Mutating a minibinder against a SUI1 domain protein

The starting design is a 64-residue minibinder that rests two helices against a SUI1 domain-containing protein from the Bacteroidota/Chlorobiota group. All structures and outcomes here are computed predictions, with no experiments to check them.

The target sequence is MKNDKNRRERDGIVYSTSSDFEYQYNQEEEATTLPPQQQNLRVQLDKKSRGGKQVTLITGFIGKDEDLQTLAKLLKTKCGVGGNAKDGEILIQGDFREKIMAVLTDLRYKVKKIGG

The starting binder is SESNMTDAELRQFAEDMIDFYAEYIGGLSKAEVQENVFRDLDDVLSPEMAEKAKAIARELLAQQ

Here is the predicted structure of the unmutated complex.
Amino acid sequence: MKNDKNRRERDGIVYSTSSDFEYQYNQEEEATTLPPQQQNLRVQLDKKSRGGKQVTLITGFIGKDEDLQTLAKLLKTKCGVGGNAKDGEILIQGDFREKIMAVLTDLRYKVKKIGG
Amino acid sequence: SESNMTDAELRQFAEDMIDFYAEYIGGLSKAEVQENVFRDLDDVLSPEMAEKAKAIARELLAQQ
Repeated sequence: MKNDKNRRERDGIVYSTSSDFEYQYNQEEEATTLPPQQQNLRVQLDKKSRGGKQVTLITGFIGKDEDLQTLAKLLKTKCGVGGNAKDGEILIQGDFREKIMAVLTDLRYKVKKIGG
Repeated sequence: SESNMTDAELRQFAEDMIDFYAEYIGGLSKAEVQENVFRDLDDVLSPEMAEKAKAIARELLAQQ
């Protein structure tokens, strides 16, 4: 039996890439994901201008990246477009502010639309 | 009836996603762009439509 170092696993099969320690659930210091009613999300067009292309930006999410990715996937599916999620923010291709406001509100998030 | 996407719509999806990662995000290799695009296609489309769109995306990236 070996310690479950964070980046490894040992179990006799030693090709696990994680060998660093034992505290997997506190290694990355991820914030606990707040329930939707405790989130304060903001929805706006992204200020980064790119030749007239529009991207909707969602900010304010507090929680694990895994949960952020799950929310982003839902928004991409509901809007029918691609997007990226990272560091508590979600980018959705296109101007889908109104639809995203509706979806987030239906999921019980507190959400504000930020004008421009 | 089911609202499946046409080939033209799938191509537009692939082009938009490629542009997003290659130009809007930037700083990615062609392989990284492809992986992100494939993930988005899987996230948005049914498995059958996603595979069609991935084939289109692969062709588009190979032409660049």

On the binder's first helix, Phe20 lies across a patch of target strands formed by Val55, Gly83, Asn84, Leu91 and Gln93. Its neighbour Tyr21 hydrogen bonds to the target's Gly83 backbone, and Tyr24 to the target's Asp46. On the binder's second helix, Asp40, Asp43 and Val44 gather around the target's Lys76. Each trial mutates the baseline, the best binder so far, and is compared with it.

Would swapping in E23D improve predicted binding? No, it's a lateral change. The binder's Glu23, on the first helix, only grazes the target's Arg50, and aspartate does the same. Shortening the side chain while keeping its charge seems to matter little at this fringe of the interface, so Glu23 stays.

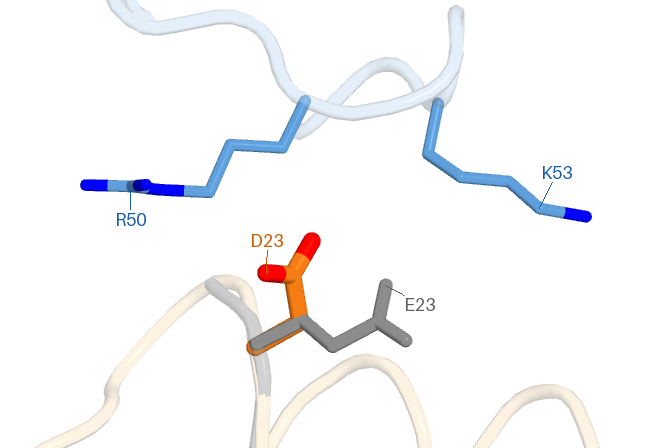
E23D beside the target's Arg50 and Lys53, with the old side chain gray, the new one orange and target residues blue. The close-ups each come from a single predicted structure, whose polar contacts are dashed; the text counts only contacts that most of the models share.

What's the likely effect of F13Y+D43N? A predicted loss in binding. On the first helix, Phe13 brushes the target's Gly80, while Tyr13 has no lasting contact. Asp43 rests against the target's Lys73 and Lys76, with a salt bridge to Lys76 and a backbone hydrogen bond to Thr77. Neutral Asn43 keeps none of this. The binder shifts, and its Val44 also leaves Lys76. Either mutation could be responsible, and neither is kept.

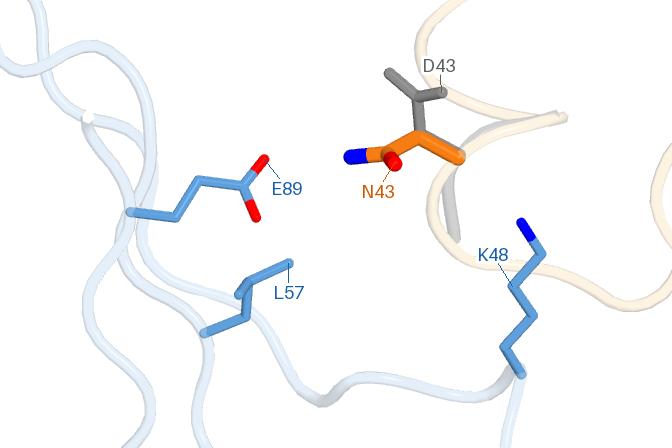
D43N, with the old binder overlaid on the new pose and the target's Lys48, Leu57 and Glu89 drawn.

Does Y21R+D43S leave predicted binding increased, decreased or unchanged? Decreased, and sharply. The binder no longer finds a dependable position on the target. Arginine replaces the ring next to the target's Gly83 and Asn84 with a long, positively charged chain, while serine removes an acid facing Lys76. A more positive binder may suit this lysine-bearing site poorly, but the two effects cannot be separated. The baseline stands.

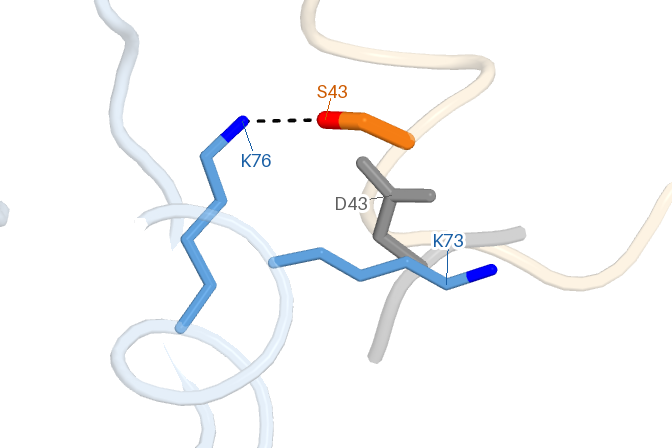
D43S, shown with the target's Lys73 and Lys76.

Would the I25S variant be expected to improve on the baseline? No, it's a major setback. Ile25, on the first helix, makes only glancing contact with the target's Asn84 and Leu91, yet with serine the whole binding arrangement becomes uncertain. Such light contacts don't explain the loss. The branched hydrophobic side chain may support the binder's fold or its nearby aromatic rings in a way that small, polar serine cannot.

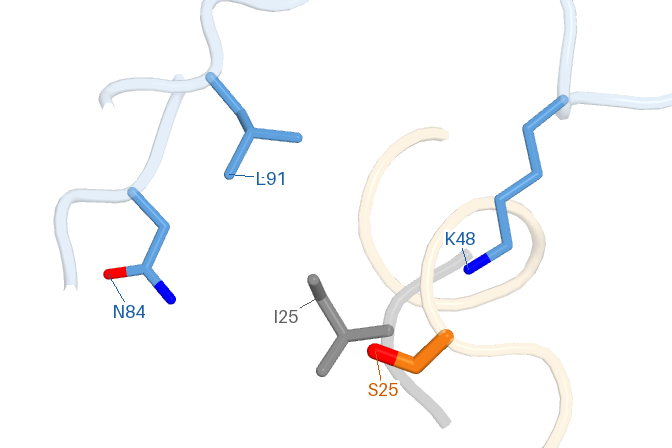
I25S, shown with the target's Lys48, Asn84 and Leu91.

What is F20Y likely to do? It is predicted to weaken binding. Tyrosine adds a hydroxyl to the ring that covers the target's strands. It still meets Val55 and Gln93 and gains a hydrogen bond to Asn84, but gives up close packing with Gly83, Asn84 and Leu91. The patch appears to value a snug nonpolar ring above an extra hydrogen bond, and Phe20 remains.

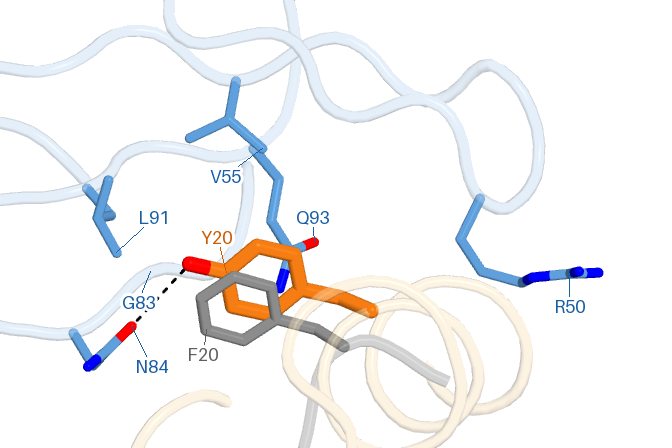
F20Y among the target's Arg50, Val55, Gly83, Asn84, Leu91 and Gln93.

With E23S, does modelled binding rise, fall or hold steady? It rises. Ser23 skims the target's Arg50 just as glutamate does, so the contacts offer no clear reason. Since aspartate makes no real difference here, shedding the negative charge may be what helps, despite the arginine nearby. E23S joins the baseline.

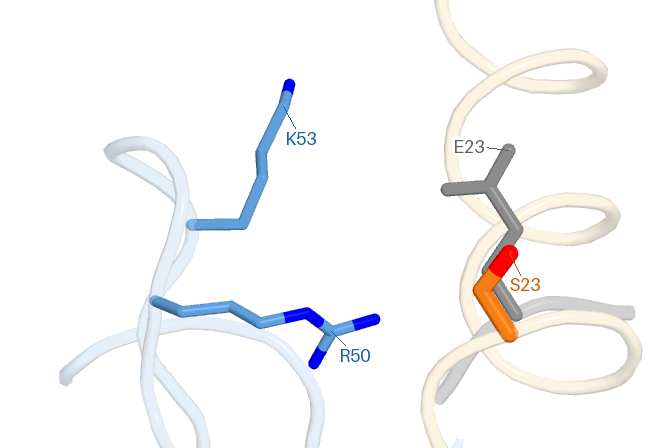
E23S beside the target's Arg50 and Lys53.

Would moving to F13M+S23N give a better predicted binder? Yes, an improvement. Flexible Met13 keeps a faint contact with the target's Gly80, where Phe13 in the baseline brushes both Gly80 and Val81. Asn23, still neutral and polar, loses serine's passing contact with the target's Arg50. Neither adds a contact that explains the gain, and neither can be credited alone. Both are carried forward.

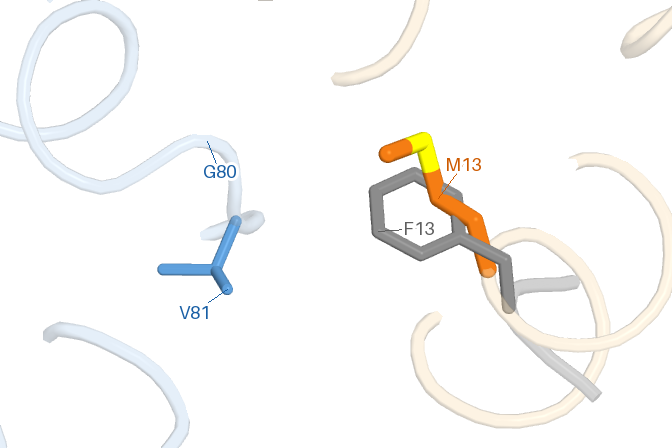
F13M near the target's Gly80 and Val81.

What should we expect from V44L? A loss in predicted binding. The binder's Val44 sits against the target's Lys76 and loop residue Gly80. Leucine keeps both and reaches Val81 too, but the binder's neighbouring Asp43 loses its backbone hydrogen bond to the target's Thr77. The larger side chain may nudge the second helix out of its preferred seat, so valine stays.

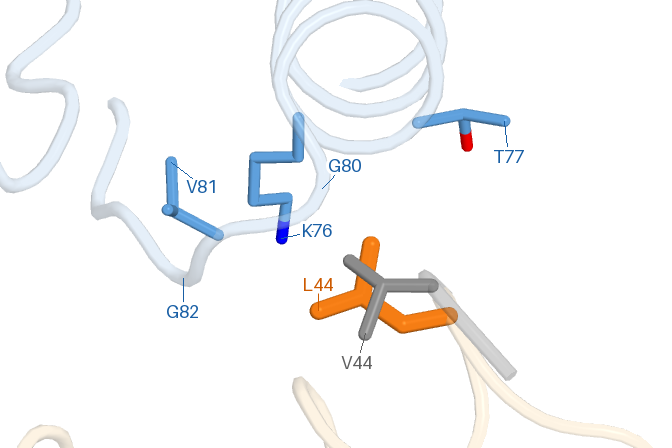
V44L with the target's Lys76, Thr77, Gly80, Val81 and Gly82.

Is computed binding stronger, weaker or unchanged with D43E? Essentially unchanged. Glutamate retains the salt bridge to the target's Lys76, the backbone hydrogen bond to Thr77 and the contact with Lys73, though it no longer nestles against Lys76. Lysine is long and flexible, which may let it pair with an acid of either length. The baseline keeps Asp43.

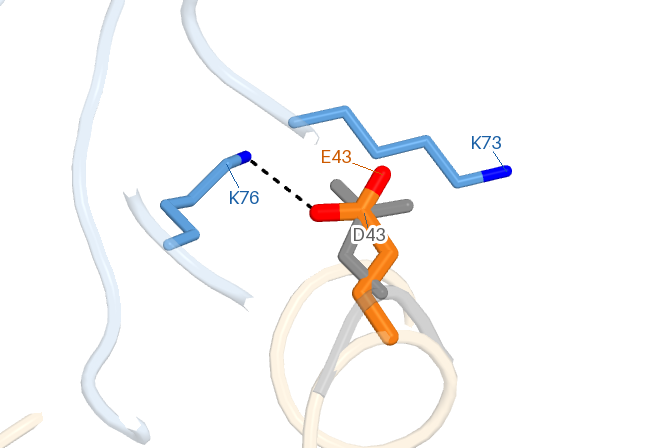
D43E next to the target's Lys73 and Lys76.

Would trading the baseline for D43H improve the prediction? No, this is a sideways move. Histidine lies against the target's Lys73 and Lys76, preserves the backbone bond to Thr77, and replaces the salt bridge with a hydrogen bond to Lys76. A negative charge therefore seems optional at position 43, provided the residue stays engaged with the target helix. That also cautions against blaming the earlier paired losses simply on removing this acid. Asp43 is retained.

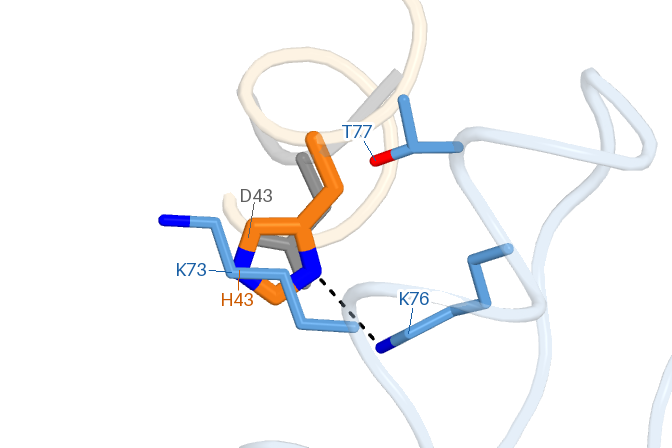
D43H with the target's Lys73, Lys76 and Thr77.

What's the likely result of F20H? A drop in predicted binding. The smaller, more polar ring hydrogen bonds to the target's Asn84 and stays against Gln93, but no longer covers Val55, Gly83 or Leu91. As with tyrosine, a new polar bond apparently fails to repay the lost packing. Phenylalanine keeps its place.

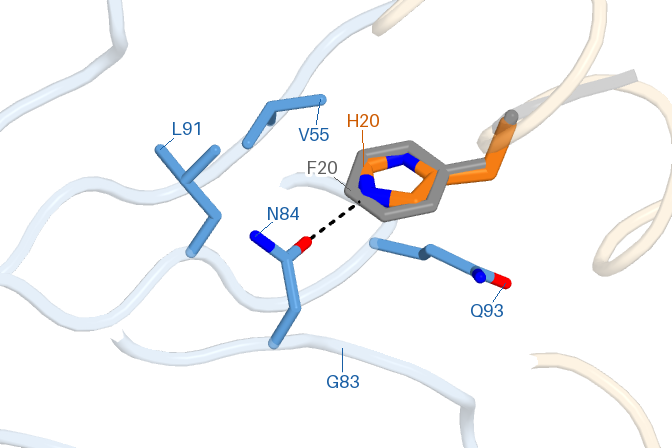
F20H among the target's Val55, Gly83, Asn84, Leu91 and Gln93.

Does M17Y increase predicted binding, decrease it or leave it alone? It decreases it greatly. In the baseline, Met17 on the first helix rests on the target's Gly82. Tyrosine keeps that contact, hydrogen bonds to the Gly82 backbone and presses against the target's Gln93. Meanwhile, the binder's Asp16 loses its backbone hydrogen bond to Gln93. A rigid ring may crowd a space that pliable methionine fits, so the added contacts need not mean a better fit. Met17 stays.

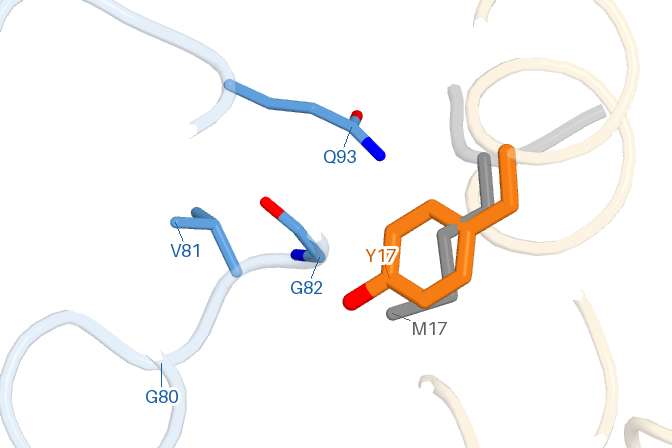
M17Y with the target's Gly80, Val81, Gly82 and Gln93.

Would F20S+Y24Q be a predicted upgrade? No, a severe setback. Serine strips away the ring covering the target's strands. Glutamine replaces Tyr24, which hydrogen bonds to the target's Asp46 and leans on Lys48 and Val55. The variant cannot be placed on the target with any certainty. Losing so much aromatic surface plausibly unseats the first helix, though each mutation's share is unknown. Both are dropped.

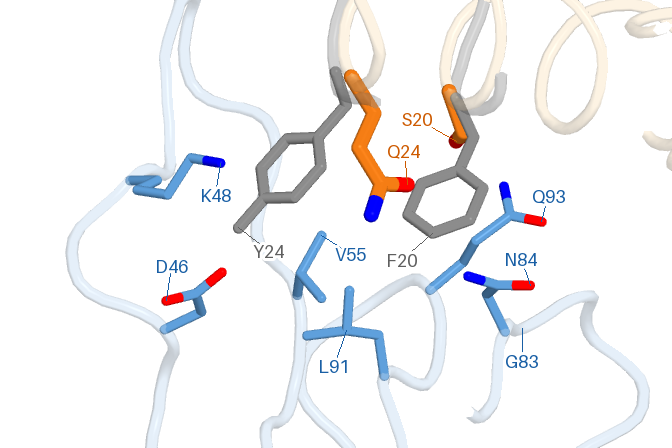
F20S+Y24Q overlaid on the earlier design's pose, with the target's Asp46, Lys48, Val55, Gly83, Asn84, Leu91 and Gln93.

How is R39Q expected to affect binding? Likely no real change. Arg39, on the second helix, puts a positive charge close to the target's Lys76. Glutamine removes that possible repulsion but forms no stable contact of its own. The like charges probably cost little to begin with, perhaps because water screens them, and the baseline keeps arginine.

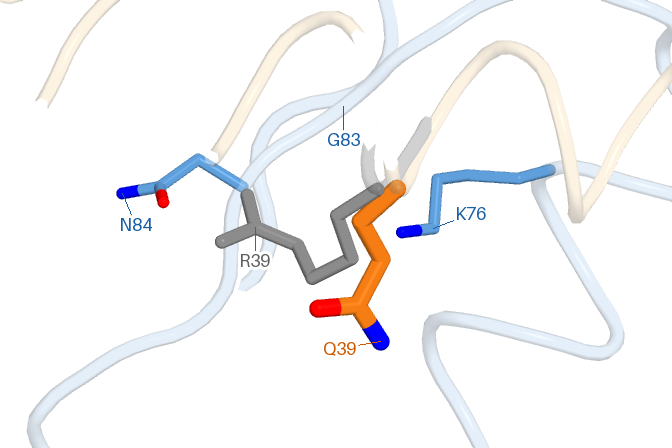
R39Q, shown with the target's Lys76, Gly83 and Asn84.

Is modelled binding higher, lower or the same with D40K? Far lower. The binder's Asp40 ties two parts of the target together, forming a salt bridge with Lys76 on the helix while resting on Gly82 and hydrogen bonding to the Gly83 backbone. With lysine, no reliable bound arrangement emerges. It would presumably repel Lys76, and its charged tip cannot accept a hydrogen bond as aspartate can. Asp40 remains.

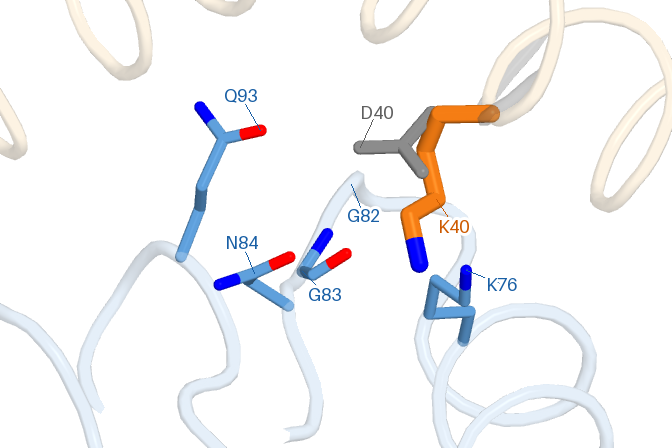
D40K overlaid on the earlier design's pose, with the target's Lys76, Gly82, Gly83, Asn84 and Gln93.

Would swapping in Y21H improve predicted binding? Yes, by a wide margin. On the first helix, Tyr21 hydrogen bonds to the target's Gly83 backbone and lies against Asn84, whereas histidine only grazes those residues. The thinner contacts don't account for the gain. One possibility is that a smaller ring lets the rest of the helix settle more comfortably. Y21H enters the baseline.

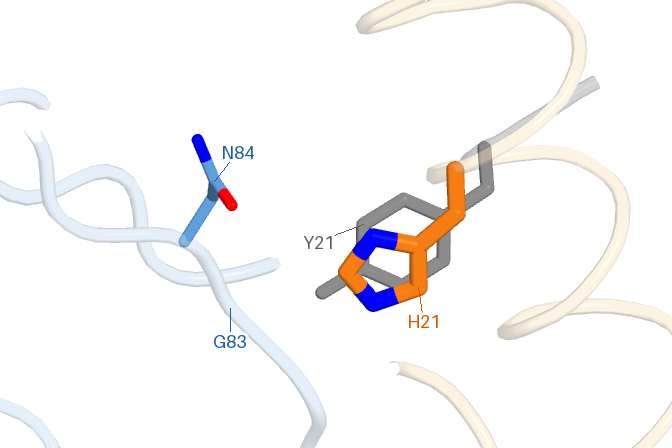
Y21H beside the target's Gly83 and Asn84.

The best design of the series carries F13M+Y21H+E23N relative to the start. It ranks far above the starting binder in predicted binding, and its interface is modelled with confidence.

Its sequence is SESNMTDAELRQMAEDMIDFHANYIGGLSKAEVQENVFRDLDDVLSPEMAEKAKAIARELLAQQ

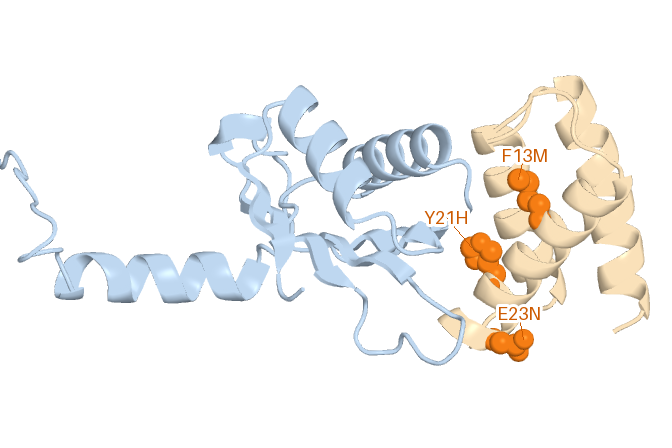
The whole final complex, with the target pale blue, the binder pale orange and side chains that differ from the start as orange spheres.

On the binder's first helix, the predictions favor a nonpolar ring, Phe20, over the target's Val55, Gly83, Asn84 and Gln93. Around it, they favor flexible Met17 against the target's Gly82 and hydrophobic Ile25 against Asn84. Tyr24, never mutated alone, offers a ring to the target's Lys48, Lys53 and Val55 and a hydrogen bond to Asp46. In the final model, the binder's Asp19 also forms a salt bridge with the target's Lys53, and Asp16 makes a backbone hydrogen bond to Gln93. At the margins, the preferred combination is histidine at 21, a neutral polar residue at 23 and methionine at 13, the last tested only alongside Asn23.

On the second helix, the predictions favor surrounding the target's Lys76 with an acid at 40, a compact valine at 44, and a residue at 43 that can bond to the lysine, whether aspartate, glutamate or histidine. They argue against a positive charge at 40, more polar side chains at 20 or 25, and extra bulk at 17 or 44, even when the replacement brings a new contact.